Engineer: The target is mannose-6-phosphate isomerase from Synechococcales: MALETRQNRPWGWFEILGAADGYLVKRLCIHAGQRISLQRHNHRDEHWLVVAGQGELECDGQVIVAGPGTSLAVPRRAVHRISAGASDLILVEVQLGAPLSETDIERLADDYGRSIP

The starting design is a 93-residue minibinder: SELGRKFDRVERQLEELREQLRRDAREAETEEAREAFENIERAAARILRLLRKLMRAGKLSEEKLRWAQEGVASVRRRRAEKRKQFAEEARNR

A model of the two together, with the target as the first chain:
Amino acid sequence: MALETRQNRPWGWFEILGAADGYLVKRLCIHAGQRISLQRHNHRDEHWLVVAGQGELECDGQVIVAGPGTSLAVPRRAVHRISAGASDLILVEVQLGAPLSETDIERLADDYGRSIP
Amino acid sequence: SELGRKFDRVERQLEELREQLRRDAREAETEEAREAFENIERAAARILRLLRKLMRAGKLSEEKLRWAQEGVASVRRRRAEKRKQFAEEARNR
């Protein structure tokens, strides 16, 4: 796969696997004991499918236990978070929307200080 | 029991890693390095809290202990990578 597109984050990394008009596909690794920021987006829906590991998927206050095969749809503006459990969590995320931008993010809570001005 | 002995071993490994990471953060020469080690330490702490919660609830299993050992390996690997990165950056200054 596209190894040189891996982008590191404090919680792990992601790779863009494909993109075209109206959609983008990522693979994410959230390291054991880490979680992404609690966040929402204005211009995209997200669809998650866990492929390895275990953790929790959170959307609009509902938290589900997740393992390989677990999926969840995240409508735009839904507040969401992904948390890895005791091992690395790997998932595929499909983004649907226009425009798709990495700057379309509102962080509501962050373990890594990124949402502080 | 065998499960209990494995839990004790993983717990000790995580506590040792947390102590190492706290020392790494205290000895860090830059704010970037300090934050990196503190971040990894928080991850180790969270893994340990999850394991302790499972143990108290009677829900710990061999499979969950294997996941935790992969987590220990992940923490250890991430620590090593950051130590190498920051040592190289210090040498190049």

Analyst: All structures and binding changes here are computed predictions, not measurements.

Engineer: What would you expect from R46K in the binder?

Analyst: Likely weaker binding. R46, on helix 2, rests against the target's loop residue G33, whereas the lysine variant has no reliable predicted placement. The charge is conserved, so arginine's longer reach or flat guanidinium group may be what matters. The starting design remains the baseline.

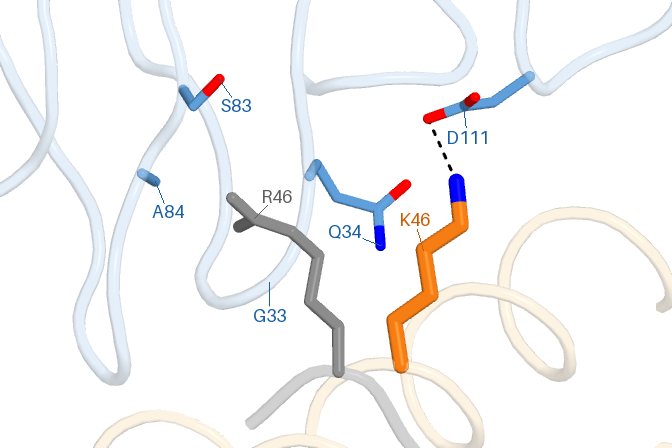
R46K near target G33, Q34 and D111, with the old side chain gray, the new one orange and target residues blue. Here and below, any dashes link polar atoms that lie close in one sampled model; the text follows the consensus of the predictions, so the two can differ.

Engineer: Is it true that R46K+L50Y would leave binding unaffected?

Analyst: No, predicted binding drops. In the baseline, these helix 2 residues lie against target G33 and G85, respectively. With both replaced, the binding arrangement is uncertain. Tyrosine fails to rescue the lysine variant, though its own effect is unclear.

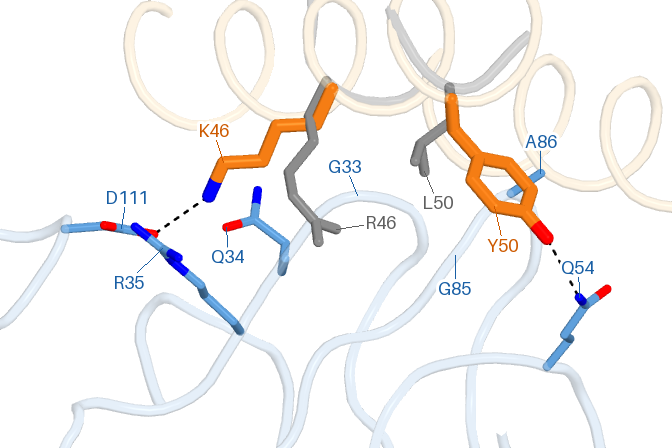
R46K+L50Y beside target G33, R35, G85 and A86.

Engineer: Would L50M+W67E be worth keeping?

Analyst: Yes, modelled binding improves, and the pair enters the baseline. M50 retains leucine's contact with target G85. On helix 3, W67 leans on target Q54, while E67 only grazes Q54, A86 and S87. Flexible methionine may fit the glycine backbone better, or glutamate may suit this polar edge better than a bulky ring. This step cannot separate the two.

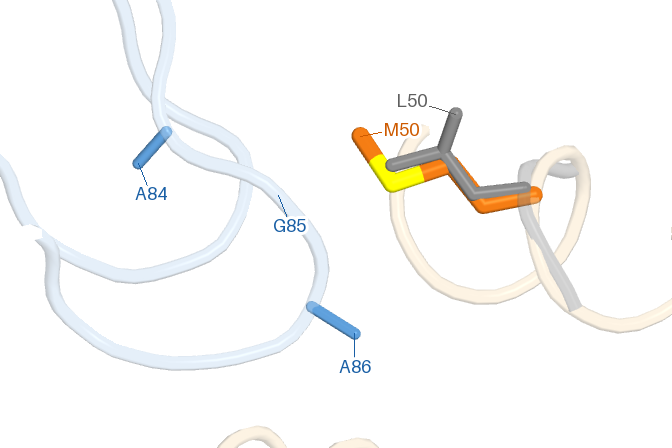
L50M beside target A84, G85 and A86.

Engineer: What would you anticipate from S74Y?

Analyst: A large predicted decline. S74, on helix 3, hydrogen-bonds to target D88, and with tyrosine no convincing complex emerges. Both side chains have a hydroxyl, but tyrosine holds it at the end of a large ring, probably too far out to keep that bond.

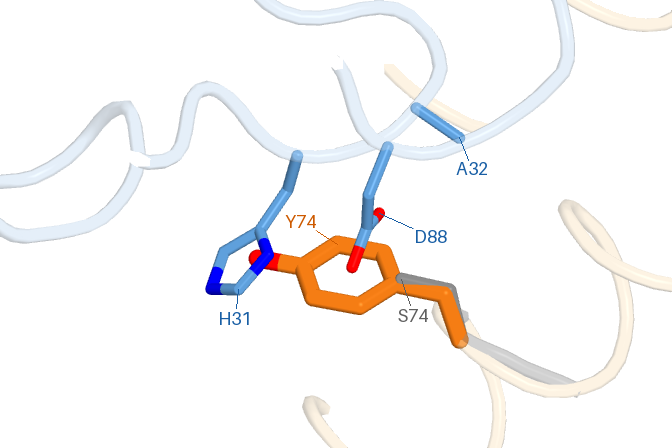
S74Y overlaid on the earlier design's pose, near target H31, A32 and D88.

Engineer: What should I expect from R46Y?

Analyst: Expect much weaker binding. In this baseline, R46 lies against target G33, hydrogen-bonds to its backbone and forms a salt bridge with D111, despite the target's positive R35 nearby. The tyrosine variant cannot be placed with confidence. A neutral, rigid ring cannot supply the salt bridge and may miss the backbone too.

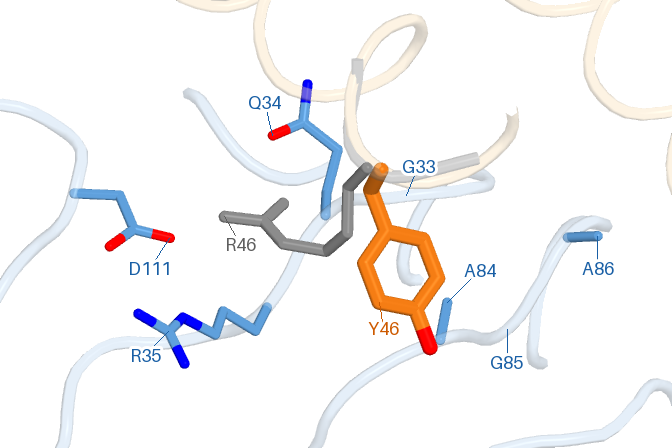
R46Y superimposed on the earlier pose, with target G33, R35 and D111.

Engineer: Would A68Y leave binding as it is?

Analyst: No, binding is predicted to rise. Alanine at this helix 3 position hardly reaches target A86, while tyrosine settles against it. The larger side chain plausibly covers a small nonpolar patch that alanine leaves open. Y68 joins the baseline.

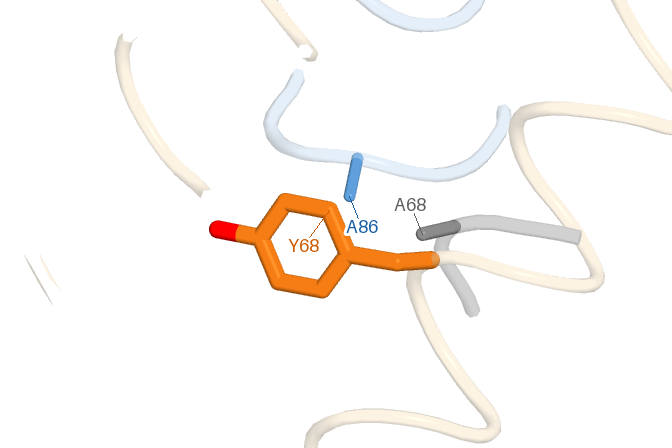
A68Y next to target A86.

Engineer: Is R78N worth adopting?

Analyst: Not especially; computed binding barely changes. R78, on helix 3, presses against target H31 and hydrogen-bonds to it, whereas the shorter asparagine just brushes H31 and Q34. Those arginine contacts apparently add little overall. The baseline keeps R78.

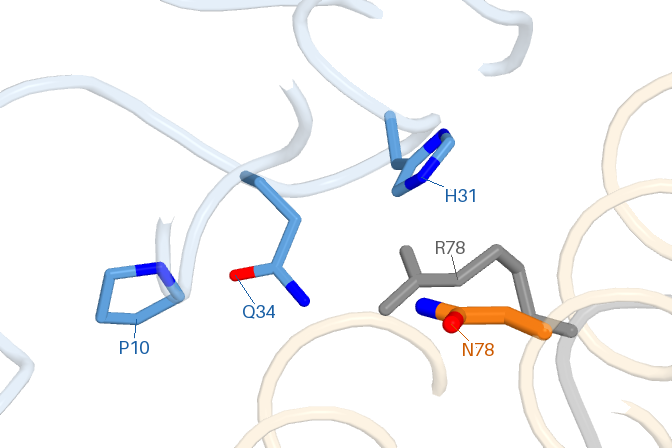
R78N near target P10, H31 and Q34.

Engineer: What outcome would you anticipate for Y68M+R78N?

Analyst: A decline in predicted binding. N78 again gives up the bond to target H31, and M68 still contacts target A86. Since R78N alone is about neutral, suspicion falls on Y68M, at least in this combination. A broad, rigid ring may cover A86 better than a flexible chain.

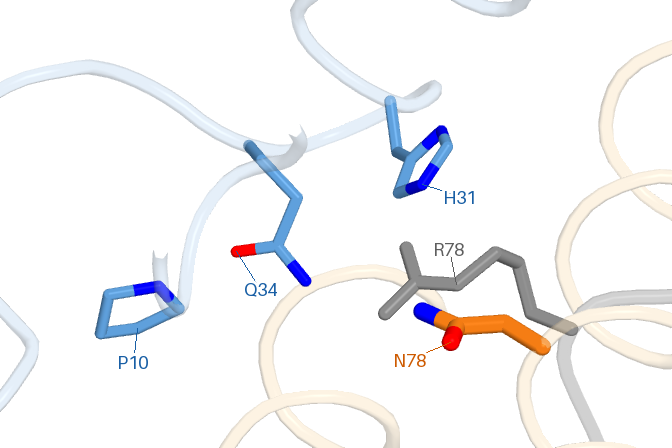
The R78N substitution of this pair, with target P10, H31 and Q34.

Engineer: What would you expect if A43T+R78Y were applied?

Analyst: Expect far weaker binding. A43, on helix 2, sits against target G33 and Q34, and R78 bonds to target H31. The variant has no dependable docking arrangement. Branched threonine could crowd the loop, or tyrosine could fit poorly beside H31, but neither is examined alone.

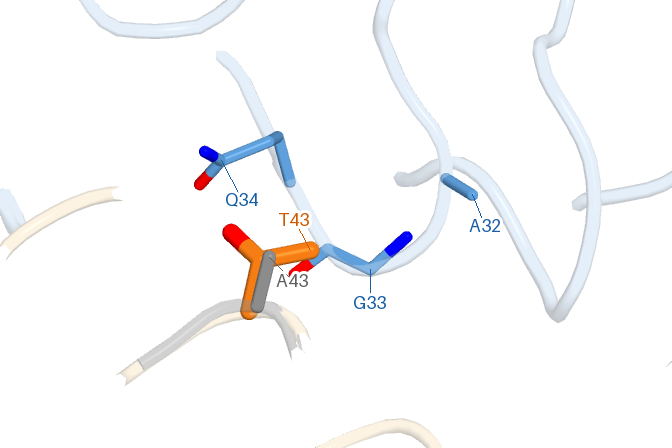
A43T laid onto the earlier pose, beside target A32, G33 and Q34.

Engineer: Is binding unaffected by N39R+G71F?

Analyst: No, modelled binding falls sharply. N39, on helix 2, contacts target Y112 and bonds through its own backbone to target Q34. G71, on helix 3, shares a backbone-to-backbone hydrogen bond with target A86. Where the variant sits is unresolved. Phenylalanine plausibly blocks the close approach that glycine allows, although arginine may contribute to the loss.

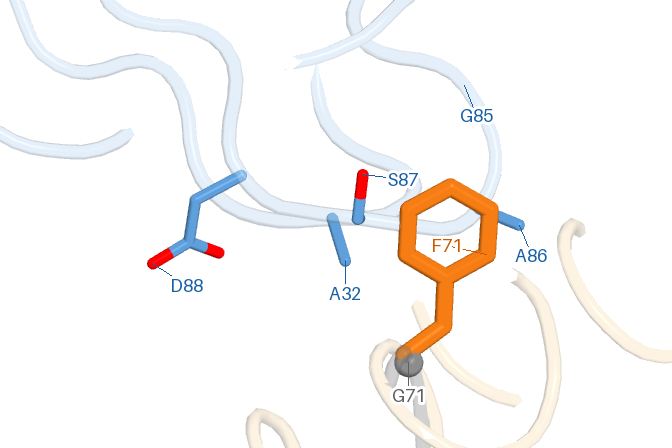
G71F overlaid on the earlier pose, near target G85, A86, S87 and D88.

Engineer: If N39D were adopted, would it be worth keeping?

Analyst: No, predicted binding declines. Aspartate keeps the contact with target Y112, but the binder's backbone bond to target Q34 disappears. Its shape is nearly asparagine's, so the new negative charge may be responsible, perhaps through repulsion from target D111.

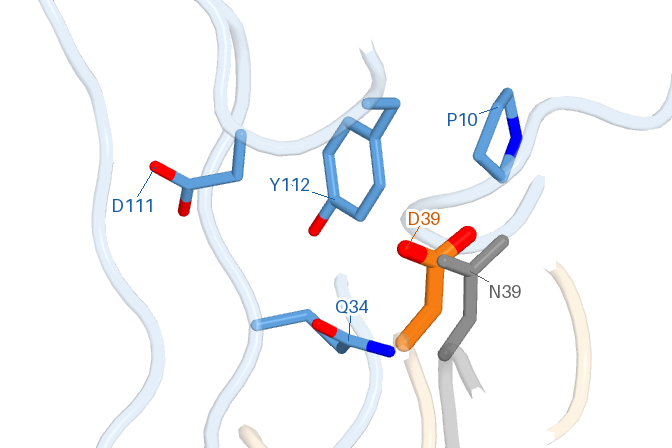
N39D among target P10, Q34, D111 and Y112.

Engineer: How do you anticipate N39Q+E67R would fare?

Analyst: Worse, by prediction. Q39 still meets target Y112 but loses the backbone bond to Q34. E67 contacts target Q54 and A86 in this baseline, while R67 retains only Q54. The binder's R78 also switches its hydrogen bond from target H31 to the backbone of A32. The lost Q34 bond echoes N39D, now without a negative charge, but either substitution could cause the decline.

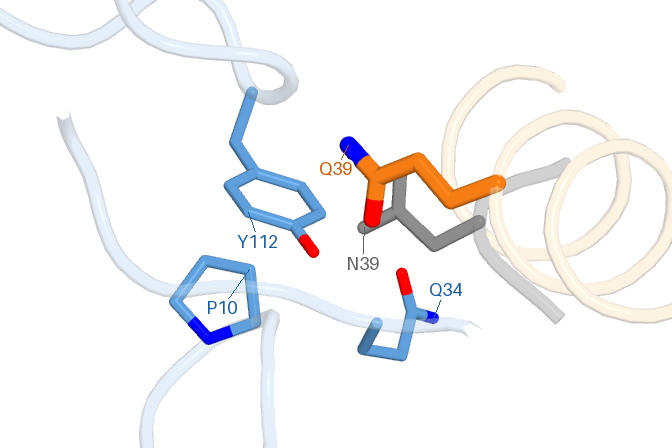
N39Q near target P10, Q34 and Y112.

Engineer: What would you expect with E70K?

Analyst: Expect roughly unchanged binding. E70, on helix 3, skims target A86 and S87, and lysine makes fuller contact with S87. The binder's E67 gains a hydrogen bond to target S87, its I47 loses contact with target A86, and its R78 bond moves from target H31 to the A32 backbone. Gains and losses may cancel, and E70 stays.

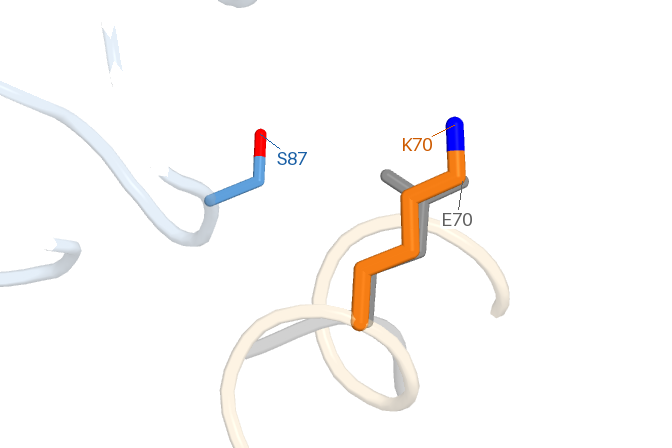
E70K beside target S87.

Engineer: Is it true that A43G would make no difference?

Analyst: No, computed binding rises, and G43 enters the baseline. Alanine sits against target G33 and Q34, while glycine only lightly touches these and A32. Elsewhere, the binder's R42 gains contact with target D111, and its R78 loses the bond to target H31. Glycine usually costs helix stability, but removing the methyl group may let helix 2 settle more favorably against the target.

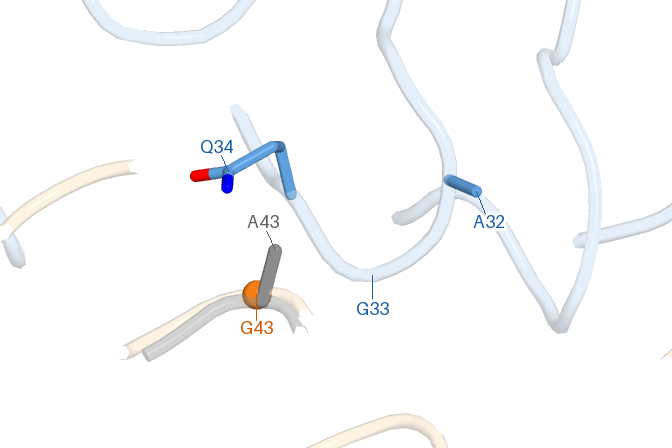
A43G facing target A32, G33 and Q34.

Engineer: Would I40V+R46E+G71L+R78N be worth adopting?

Analyst: No, predicted binding declines steeply, with no trustworthy placement. In the baseline, I40 grazes target Q34, R46 and G71 bond to the target backbone at G33 and A86, and R78 contacts target H31 and now forms a salt bridge with D88. Glutamate cannot donate arginine's hydrogen bond, and leucine may crowd the A86 loop. Both ideas fit earlier steps, but the blame cannot be divided.

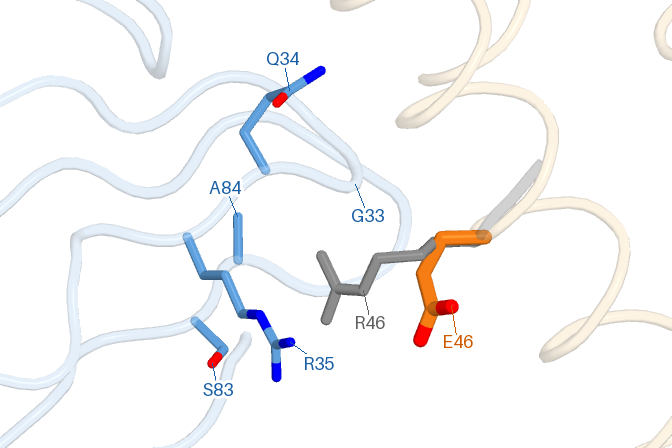
R46E superimposed on the earlier pose, near target G33, Q34 and R35.

Engineer: What would you anticipate from A87E?

Analyst: Essentially no change in modelled binding. Neither alanine nor glutamate at this helix 3 position makes lasting contact with the target, so the added charge probably has little to act on. The baseline stands.

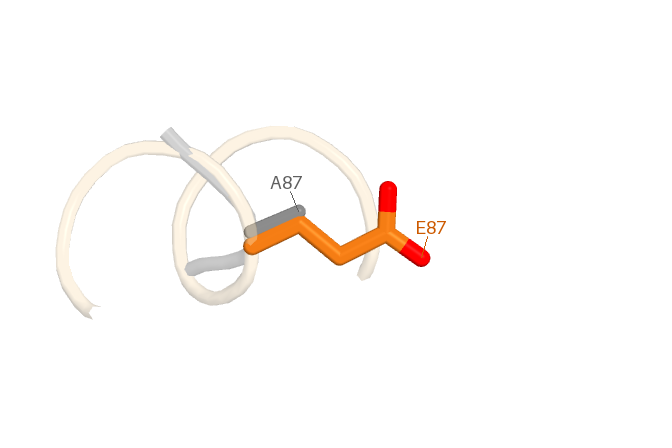
A87E in the binder, with no target residue close enough to be drawn.

Engineer: What should I expect from Q20E+R26E+L60A+E67Q?

Analyst: Expect stronger binding, probably. E67 by now only skims target Q54, A86 and S87, whereas Q67 hydrogen-bonds to Q54. Glutamine's amide can both donate and accept, which suits a partner amide. Binder positions 20 and 26 on helix 1 and 60 in a loop have no persistent target contact before or after. The new bond is a plausible cause, but changes in overall charge or folding could also matter. All four carry forward.

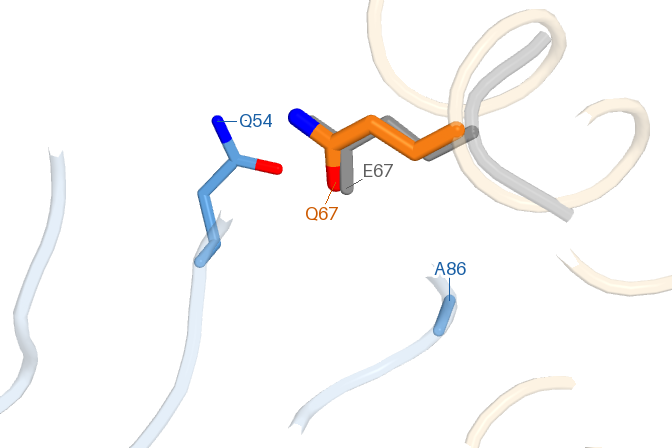
E67Q with target Q54 and A86.

Engineer: Would I47V leave binding unaffected?

Analyst: Yes, essentially, in the prediction. I47, on helix 2, lies against target A32 and G33, while the smaller valine meets A32 and A86. The backbone bond between binder G71 and target A86 is lost, suggesting that it is not indispensable. Either branched hydrophobic residue seems to serve, and I47 stays.

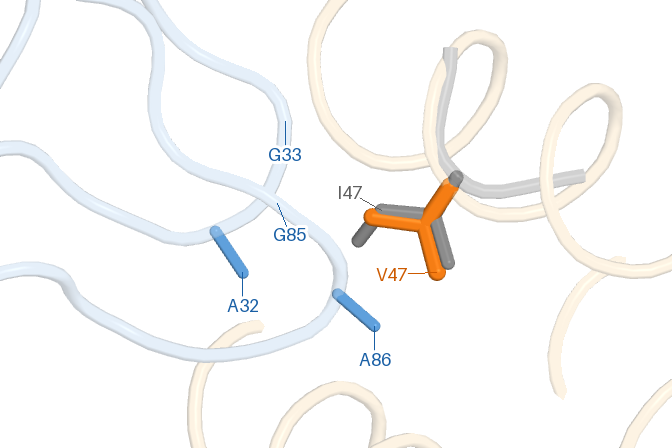
I47V among target A32, G33, G85 and A86.

Engineer: What outcome would you anticipate for N39S+R42H+G43N+Y68L?

Analyst: A large decline in predicted binding. The step alters N39, which meets target Q34 and Y112, and R42, which lies against target D111 and bonds to its backbone. It also adds bulk facing the target's A32–Q34 stretch and removes the ring over A86. No reliable complex is predicted, so the contacts cannot show which change matters most.

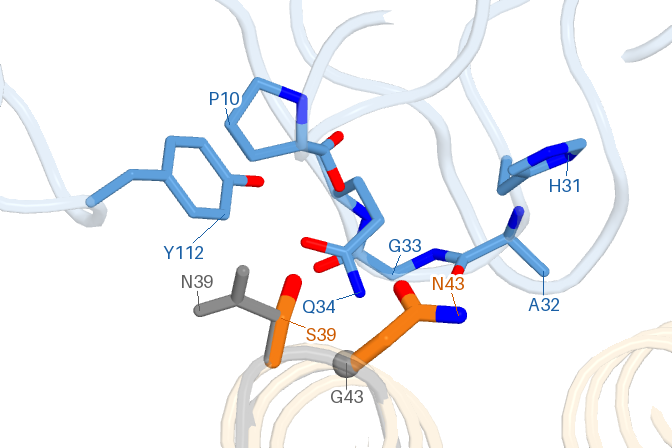
G43N and N39S laid onto the earlier pose, near target A32, G33, Q34 and Y112.

Engineer: Which design comes out best overall?

Analyst: The one carrying Q20E+R26E+A43G+L50M+L60A+W67Q+A68Y, predicted to bind far better than the start and with a confidently modelled interface: SELGRKFDRVERQLEELREELRRDAEEAETEEAREAFENIERGAARILRMLRKLMRAGKASEEKLRQYQEGVASVRRRRAEKRKQFAEEARNR

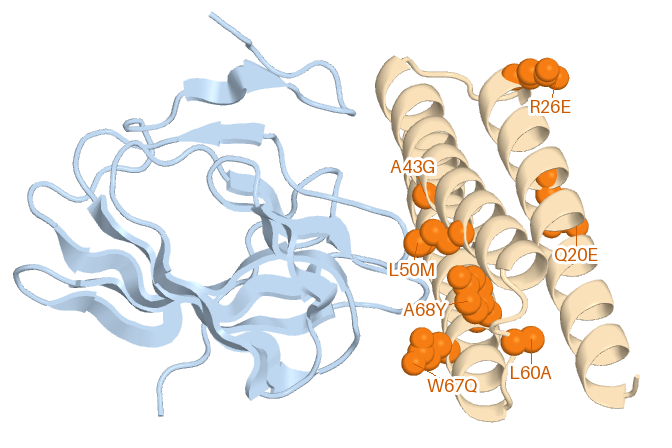
The final complex, with the target pale blue, the binder pale orange and side chains that differ from the start as orange spheres.

Engineer: So what does this target want from a binder?

Analyst: The predictions favor two helices fitted closely against the target's loops. On helix 2, they favor arginine at 46, bonding to the target's G33 backbone, where even lysine falls short. Asparagine suits 39, beside target Q34 and Y112, and glycine suits 43. R42 reaches the target's D111 backbone, isoleucine or valine at 47 covers target A32, and nonpolar M50 covers target G85.

On helix 3, they favor tyrosine at 68 over target A86, with small residues nearby: G71 against the A86 backbone and S74 bonding to target D88. The binder's R77 forms a salt bridge with D88, and its Q67 bonds to target Q54. R78 rests on target H31 but appears replaceable by asparagine. Evidence for binder positions 42, 50, 67 and 71 comes only from combined substitutions, and 77 is never varied.

The predictions disfavor replacing R46 or N39, losing the ring at 68, and adding bulk at 74 or, less certainly, at 43 and 71. Extra size appears to help where there is a gap to fill, while small residues are favored where helix and loop already meet.